The target is a DUF2188 domain-containing protein from Bacillaceae.

Target sequence: MKQYVFSFQTDQGKTVVWEEAILASGMMEAFSKAQRLLIKYKQEKGVPVRIRYKGVRYRHTDIA

Starting antibody Fv, with heavy (HC) and light (LC) chains each numbered sequentially: VH: QVQLQQSGPRLVRPSQTLSLTCAISGDSITNSAYGWSWIRQSPSRGLEWLGRTNWPDGWENEYAVSVKSRITVNPDTSRNQFTLQLNSVTPEDTALYYCARVNMIYLDFPLDYWGQGTLVTVSS VL: QSALTQPASVSGSPGQSITISCTGTSSDIGDYSYVTWYQQHPDKAPKVLLYYVSDRASGVSSRFSGSKSGNTASLTISGLQAEDQADYHCSSVDGDFLIVFGGGTKLTVL

Modelled complex:
């Protein structure tokens, strides 16, 4: 599975930027999950939130 | 700067496969921020998005429902190009075909660079 | 088959403002959807005017502005000029993240 990275930014008032890494098996699943997060954050922040796709990141496990 | 150069035949007989090629310069086909799409335009249907390939570290493809049973979009990393194959064409597939880059950074997927267009006629 | 509805044509005189609408369903143009607008001159490929509803592409005049309310996006062109005569297309991504287009609007400048 891959980590699909999205950034979120408040689009009104004080600008706040943050990222979410979404674990998914494909881009469509990742975008669907990201859209649900966008809905959640817009409701929580009470202002418009912009979303941007940032690409894929792999999680590496340290060797013991 | 990104440029997309199309090539391929302009006349295809019914029941055959329409094949077009789009060569990319100024960007890599494996750039994970972008997808690579085919679109067609006709007087009766306007602009119609057909499908895309993209590289999120593994090739992924999405196709429009109307053509899903007949379409393949193939990337070629060695030539930095991608192709359209549309099987079993009919005269209703006659259209001006474009390739375009999908900017996947924005969730409206703007098509920010377009090829020059290829008018494909499907007739006997 | 087009999920987005645009007027077939609009017209205006030089110097006036005009607005082109683009209406979809809530799955095409809803509260959490974004819209792209394209300008297409005769015999040319479309080019992006606006994306993200209201952001202008590089080199696009501030005379072009965009907005969205409910399920309708709007492109407004102020200070209409002869070179604005073109076809205008809207697009969005549907609930399955497939690109959909409006039917297009032919703008005629007096």
């Amino acid at each position: 599975m891959k980590q699909y990275v999205f950034s979120f930014q408040t689009d009104q008032g004080k600008t706040v930027v943050w990222e979410e890494a979404i674990l998914a098996s494909g881009m469509m699943e990742a975008f669907s999950k990201a859209q649900r997060l966008l809905i959640k954050y817009k409701q929580e922040k009470g202002v418009p939130v912009r979303i941007r796709y940032k690409g894929v990141r792999y999680r590496h496990t340290d060797i013991a | 700067q990104v440029q997309l150069q199309q090539s391929g035949p302009r006349l295809v007989r019914p029941s055959q496969t329409l094949s077009l090629t789009c060569a990319i310069s100024g960007d890599s086909i494996t750039n994970s921020a972008y997808g690579w799409s085919w679109i067609r335009q006709s007087p009766s249907r306007g602009l119609e998005w057909l499908g895309r390939t993209n590289w999120p570290d593994g090739w992924e493809n999405e196709y429009a429902v109307s053509v899903k049973s007949r379409i393949t979009v193939n990337p070629d990393t060695s030539r930095n190009q991608f192709t359209l194959q549309l099987n079993s064409v009919t005269p209703e597939d006659t259209a001006l075909y474009y390739c375009a880059r999908v900017n996947m950074i924005y969730l409206d997927f703007p098509l920010d660079y377009w090829g020059q267009g290829t008018l494909v006629t499907v007739s006997s | 088959q087009s999920a987005l509805t645009q007027p077939a044509s609009v017209s205006g005189s030089p110097g006036q403002s005009i607005t082109i609408s683009c209406t979809g369903t809530s799955s095409d143009i809803g509260d959490y959807s974004y819209v792209t607008w394209y300008q297409q001159h005769p015999d040319k490929a479309p080019k992006v005017l606006l994306y993200y509803v209201s952001d202008r592409a590089s080199g696009v005049s501030s005379r072009f502005s965009g907005s969205k309310s409910g399920n309708t996006a709007s492109l407004t062109i102020s200070g209409l000029q002869a070179e604005d005569q073109a076809d205008y297309h809207c697009s969005s991504v549907d609930g399955d993240f497939l690109i959909v287009f409006g039917g297009g609007t032919k703008l005629t400048v007096l």

All structures and outcomes here come from computational prediction of the interface, and none has been confirmed by experiment.

## Variant 1: LC position 55

LC p.Asp55Ile is predicted to diminish binding relative to the starting design. The aspartate, in CDR-L2, forms a salt bridge with target Arg50, whereas the isoleucine variant cannot be placed reliably on the target. A bulky hydrophobic side chain may be a poor neighbour for the arginine's charge.

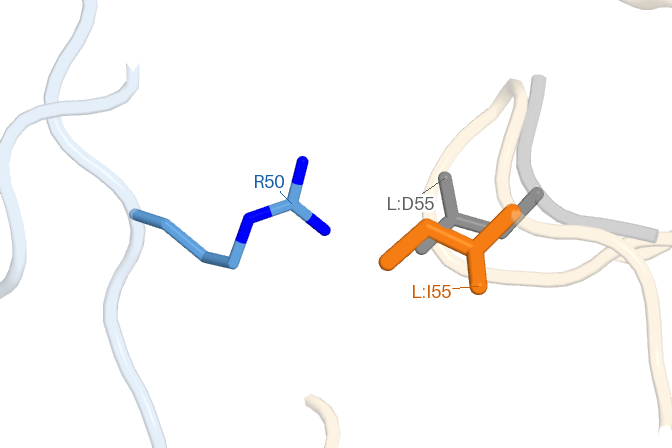
LC p.Asp55Ile is shown beside target Arg50, with the old side chain in gray, the new one in orange and the target in blue. Dashes in these pictures mark polar contacts in a single prediction; the text counts only contacts that most of the models share.

## Variant 2: LC position 55

With LC p.Asp55Trp, the antibody scores below the starting design. Tryptophan has no negative charge to pair with target Arg50, and the modelled complex is again uncertain. Its large ring seems to suit this site poorly too, so LC Asp55 stays.

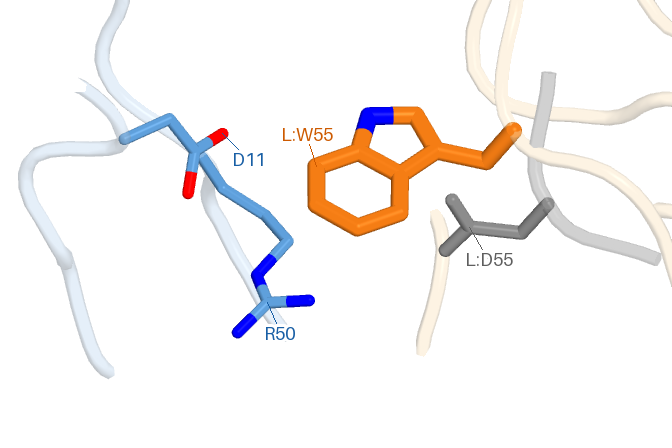
LC p.Asp55Trp is shown with target Asp11 and Arg50.

## Variant 3: HC position 60

HC p.Glu60Phe, in CDR-H2, gives a poorer predicted binder than the starting design. The glutamate hydrogen-bonds to target Tyr4 and the Met27 backbone while resting against Gly26 and Met27. Phenylalanine cannot make those bonds, which may explain the decline, although its own placement is unresolved.

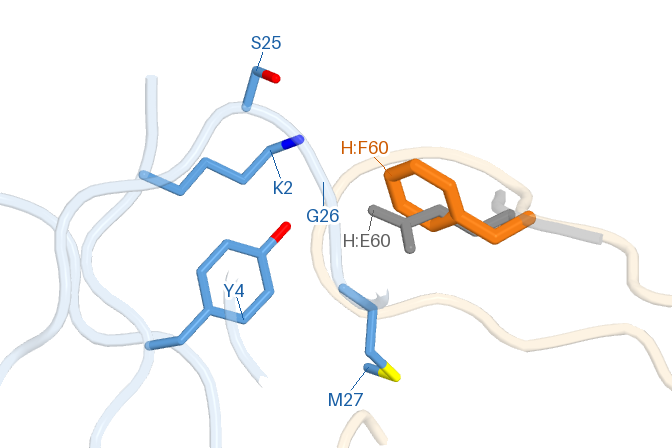
HC p.Glu60Phe appears with target Tyr4, Gly26 and Met27.

## Variant 4: HC position 105 and LC position 34

Together, HC p.Ile105Leu and LC p.Tyr34Asn score far below the starting design. HC Ile105, in CDR-H3, lies against target Arg52 and shares a backbone hydrogen bond with target Tyr53. LC Tyr34, in CDR-L1, contacts target Ile51. Altered branching or the loss of a ring could disturb this packing, but the variant has no dependable binding geometry, and the two effects cannot be separated.

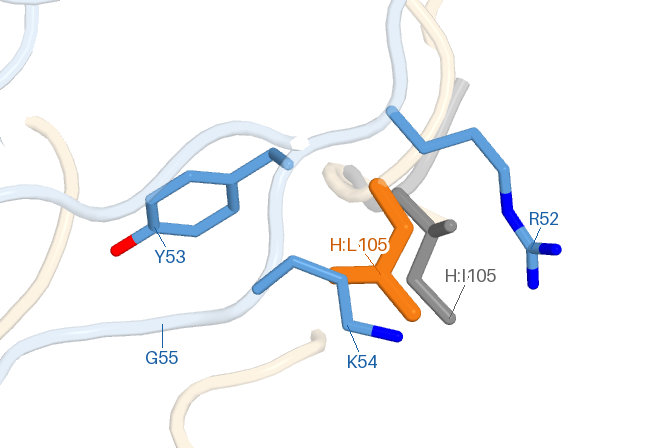
HC p.Ile105Leu is overlaid on the earlier design's pose, near target Arg52 and Tyr53.

## Variant 5: HC position 56

HC p.Pro56Asp, in CDR-H2, is predicted to boost binding greatly over the starting design. Proline touches target Tyr4 and Met27 and hydrogen-bonds to Lys2 through its backbone. Aspartate keeps the packing and adds a salt bridge to Lys2, plus hydrogen bonds to Tyr4 and the Met27 backbone.

Nearby, HC Asp57 exchanges its backbone bond to target Lys2 for a salt bridge, while HC Glu60 releases target Tyr4 and Gly26. A carboxylate probably suits this cluster of positive charge and hydrogen-bond donors. The variant becomes the best design so far.

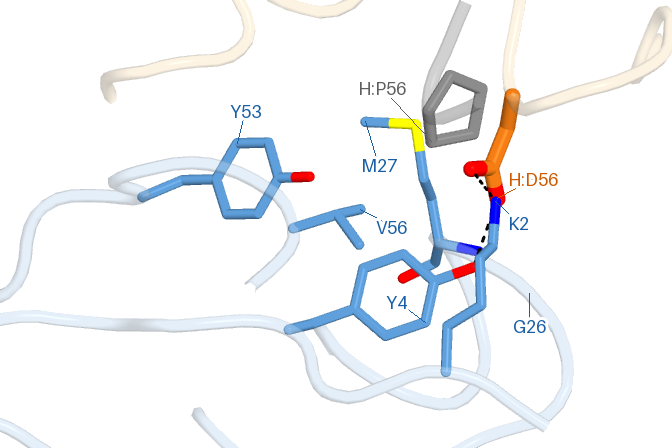
HC p.Pro56Asp is drawn with target Lys2, Tyr4 and Met27.

## Variant 6: HC position 52

HC p.Arg52His makes a far poorer predicted binder than the best design so far. This CDR-H2 arginine only grazes target Met28, and histidine makes no consistent contact. So small a difference does not explain the size of the drop.

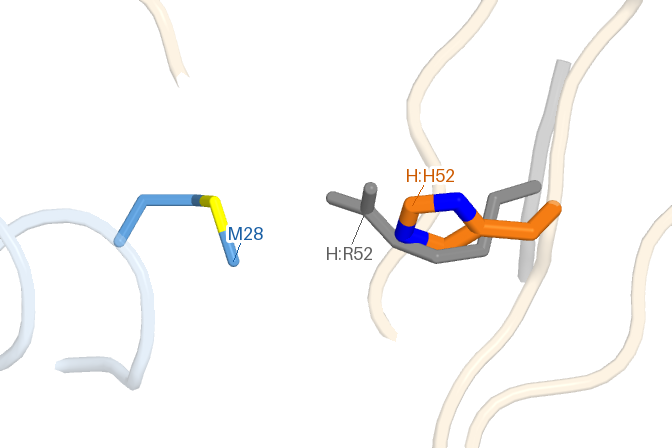
HC p.Arg52His is shown with target Met28.

## Variant 7: LC position 52

LC p.Tyr52Ser, in CDR-L2, leaves predicted binding essentially unchanged. Tyrosine lies against target Arg50 and Arg52 and hydrogen-bonds to the Ile51 backbone, while serine merely brushes Arg52. Other contacts may compensate, as LC Tyr34 gains packing with target Ile51 and LC Asp55 gains a salt bridge to target Arg52. The mutation is not carried forward.

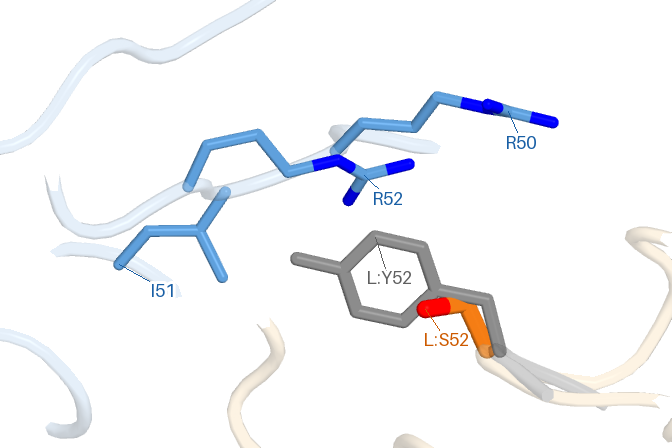
LC p.Tyr52Ser appears with target Arg50, Ile51 and Arg52.

## Variant 8: HC positions 104 and 107

The CDR-H3 pair HC p.Met104Phe and HC p.Leu107Phe scores above the best design so far. At HC position 104, phenylalanine keeps methionine's contact with target Met27 but loses Phe31. At HC position 107, leucine contacts only target Ile51, whereas phenylalanine also reaches Phe6, Phe31 and Gln35. Elsewhere, the LC Asp31 backbone loses a hydrogen bond to target Lys42.

Fuller packing between the target's helix and strands is a plausible benefit, though neither mutation is tested alone. Both are carried forward.

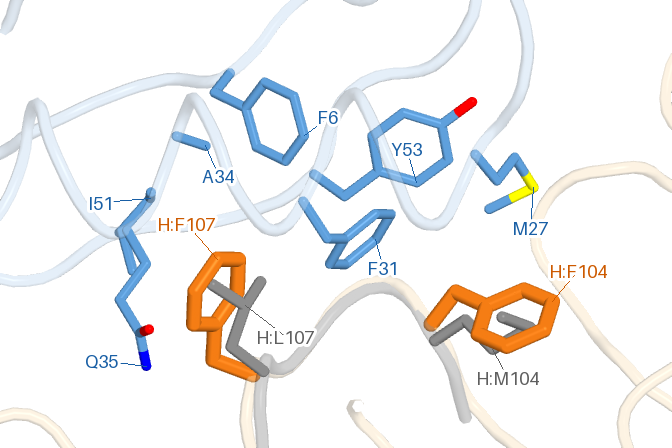
HC p.Met104Phe and HC p.Leu107Phe are shown with target Phe6, Met27, Phe31, Gln35 and Ile51.

## Variant 9: HC position 57 and LC position 55

Combining HC p.Asp57Asn with LC p.Asp55Gly is predicted to diminish binding. HC Asp57 forms a salt bridge with target Lys2 and a hydrogen bond with Tyr58, while asparagine simply rests against Tyr58. The LC glycine gives up the salt bridge to target Arg50, and several packing contacts shift elsewhere. Removing two charge pairs may account for the result, but the share of each is unknown.

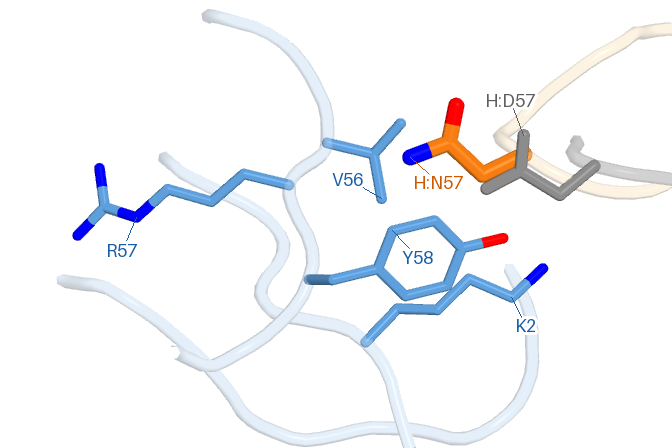
HC p.Asp57Asn is drawn with target Lys2 and Tyr58.

## Variant 10: HC positions 56 and 105

HC p.Asp56Phe with HC p.Ile105Met yields a far poorer predicted binder than the best design so far. Phenylalanine adds packing with target Tyr53 but forfeits the salt bridge to Lys2 and the hydrogen bond to Tyr4. HC Asp57 also loses its salt bridge. Methionine preserves isoleucine's backbone bond to target Tyr53. The lost polar contacts are a likely cause, though the methionine may contribute.

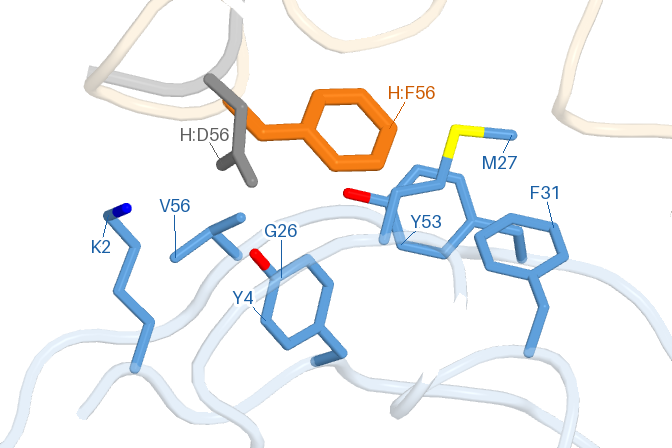
HC p.Asp56Phe appears with target Lys2, Tyr4, Met27 and Tyr53.

## Variant 11: HC position 52

HC p.Arg52Phe scores below the best design so far. Both side chains contact target Met28, but with phenylalanine, HC Asp56 loses its packing against target Met27 and HC Asp57 its salt bridge to target Lys2. Taken with the histidine result, this suggests that arginine may help organise the acidic CDR-H2 loop.

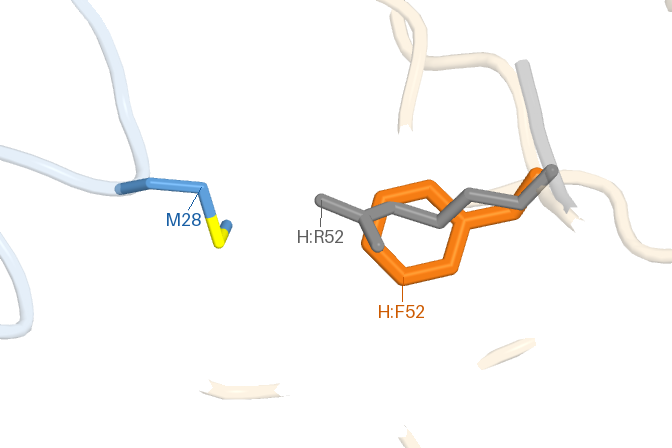
HC p.Arg52Phe is shown with target Met28.

## Variant 12: HC position 107

After HC p.Phe107Trp, predicted binding stays about level with the best design so far. Either ring contacts target Phe6, Phe31, Gln35 and Ile51, though HC Arg52 loses touch with target Met28 in the variant. The site apparently accepts a larger aromatic group without rewarding it, and phenylalanine is retained.

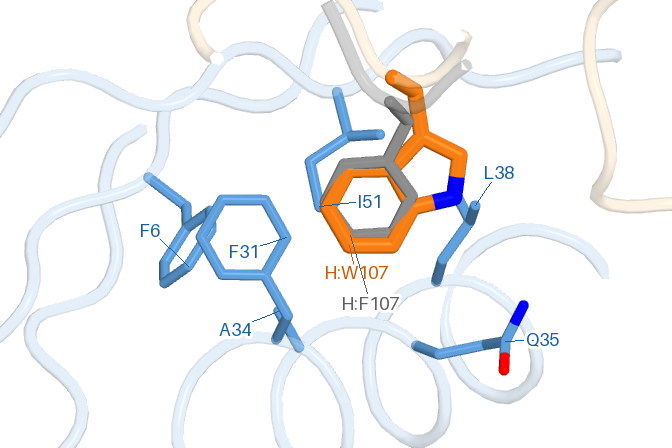
HC p.Phe107Trp is drawn with target Phe6, Phe31, Gln35 and Ile51.

## Variant 13: HC positions 32 and 104

HC p.Ser32Ile and HC p.Phe104Arg together are predicted to diminish binding sharply. In CDR-H1, serine skims target Met27 and Tyr53, whereas isoleucine meets Gly55. The arginine keeps phenylalanine's contact with target Met27 and adds Tyr53.

Meanwhile, HC Asp56 trades its salt bridge to target Lys2 and its hydrogen bond to Tyr4 for contacts with Tyr53 and Val56, and HC Glu60 pairs with target Lys2. A charge beside the target's methionine, or extra bulk in CDR-H1, could be unsettling this network.

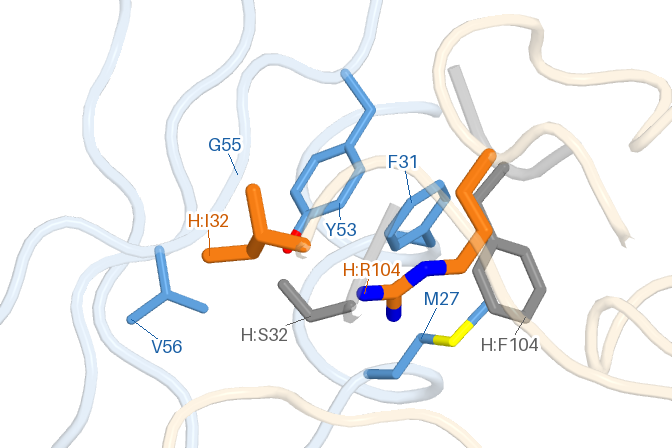
HC p.Ser32Ile and HC p.Phe104Arg appear with target Met27, Tyr53 and Gly55.

## Variant 14: HC position 54

HC p.Asn54Phe, in CDR-H2, produces a better predicted binder than the best design so far. Asparagine hardly reaches target Met27, but phenylalanine settles against both Met27 and Met28. HC Phe104 also gains contact with target Met28 as HC Arg52 loses it, and HC Glu60 drops its bond to the target Met27 backbone. The ring probably covers the two nonpolar methionines better than a small amide can. This mutation is kept.

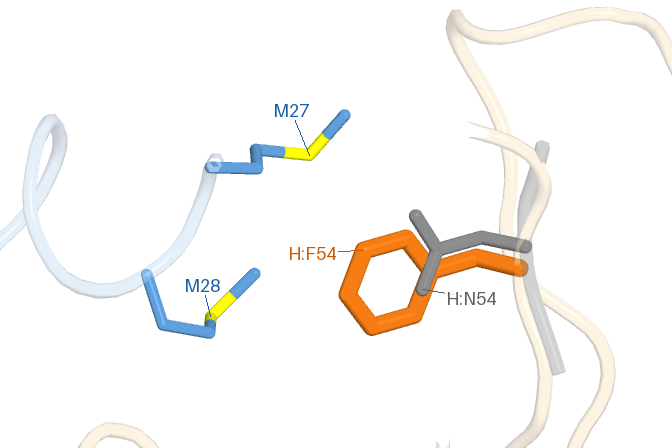
HC p.Asn54Phe is shown with target Met27 and Met28.

## Variant 15: LC positions 32 and 55

LC p.Tyr32Trp with LC p.Asp55Ser scores about the same as the best design so far. In CDR-L1, tryptophan keeps tyrosine's contact with target Ile39 and adds Gln35, while the serine loses the salt bridge to target Arg50. Either the effects offset each other, or the bridge matters little when a small polar residue takes its place. Neither mutation is adopted.

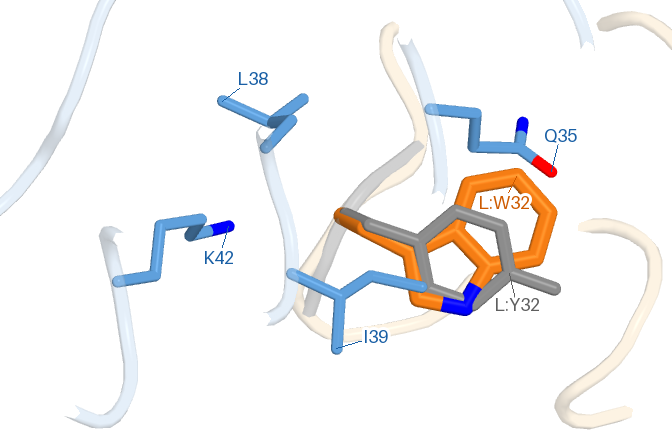
LC p.Tyr32Trp is drawn with target Gln35, Leu38, Ile39 and Lys42.

## Variant 16: LC position 32

LC p.Tyr32His makes no appreciable difference to predicted binding. Histidine lies against target Ile39 just as tyrosine does, suggesting that several kinds of ring can serve here. Tyrosine remains.

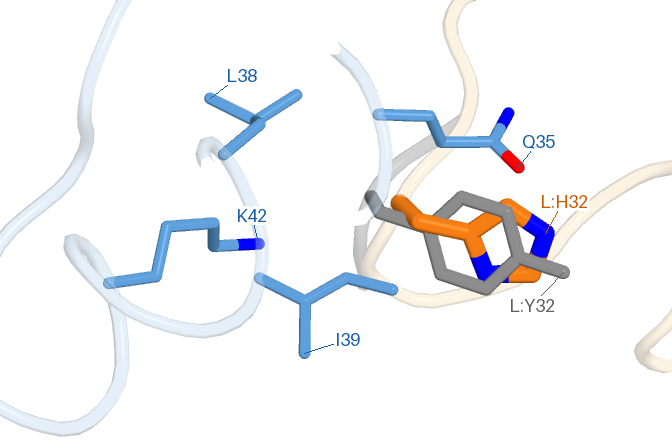
LC p.Tyr32His appears with target Gln35, Leu38, Ile39 and Lys42.

## What the predictions favor

The best design overall is variant 14, which carries HC p.Asn54Phe, p.Pro56Asp, p.Met104Phe and p.Leu107Phe. It scores far above the starting design, and its interface is modelled with confidence.

Final sequence: VH: QVQLQQSGPRLVRPSQTLSLTCAISGDSITNSAYGWSWIRQSPSRGLEWLGRTFWDDGWENEYAVSVKSRITVNPDTSRNQFTLQLNSVTPEDTALYYCARVNFIYFDFPLDYWGQGTLVTVSS VL: QSALTQPASVSGSPGQSITISCTGTSSDIGDYSYVTWYQQHPDKAPKVLLYYVSDRASGVSSRFSGSKSGNTASLTISGLQAEDQADYHCSSVDGDFLIVFGGGTKLTVL

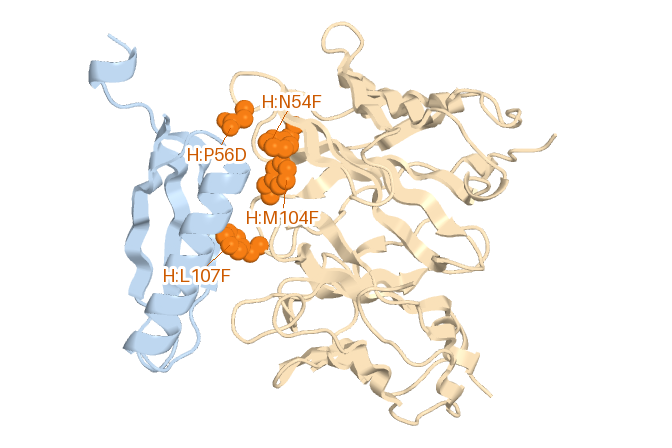
The final complex is shown with the target in pale blue, the binder in pale orange and the side chains that differ from the start as orange spheres.

The predictions favor acidic side chains facing target Lys2. HC Asp56, which also bonds to target Tyr4, has the clearest support, and HC Asp57 supplies a second salt bridge. On the nonpolar surface they favor aromatic rings: HC Phe54 and Phe104 against target Met27 and Met28, and phenylalanine or tryptophan at HC position 107 against target Phe6, Phe31 and Ile51. HC Phe109 and LC Phe97 extend this packing, while the HC Ile105 backbone pairs with target Tyr53.

The light chain appears more tolerant at positions 32 and 52. The predictions argue against replacing HC Arg52, despite its sparse target contacts, and against bulky hydrophobic residues at HC position 60 or LC position 55. Paired mutations also suggest, less directly, that a design should keep the acids at HC positions 56 and 57, avoid positive charge at HC position 104, and avoid changing HC Ile105 and LC Tyr34 together.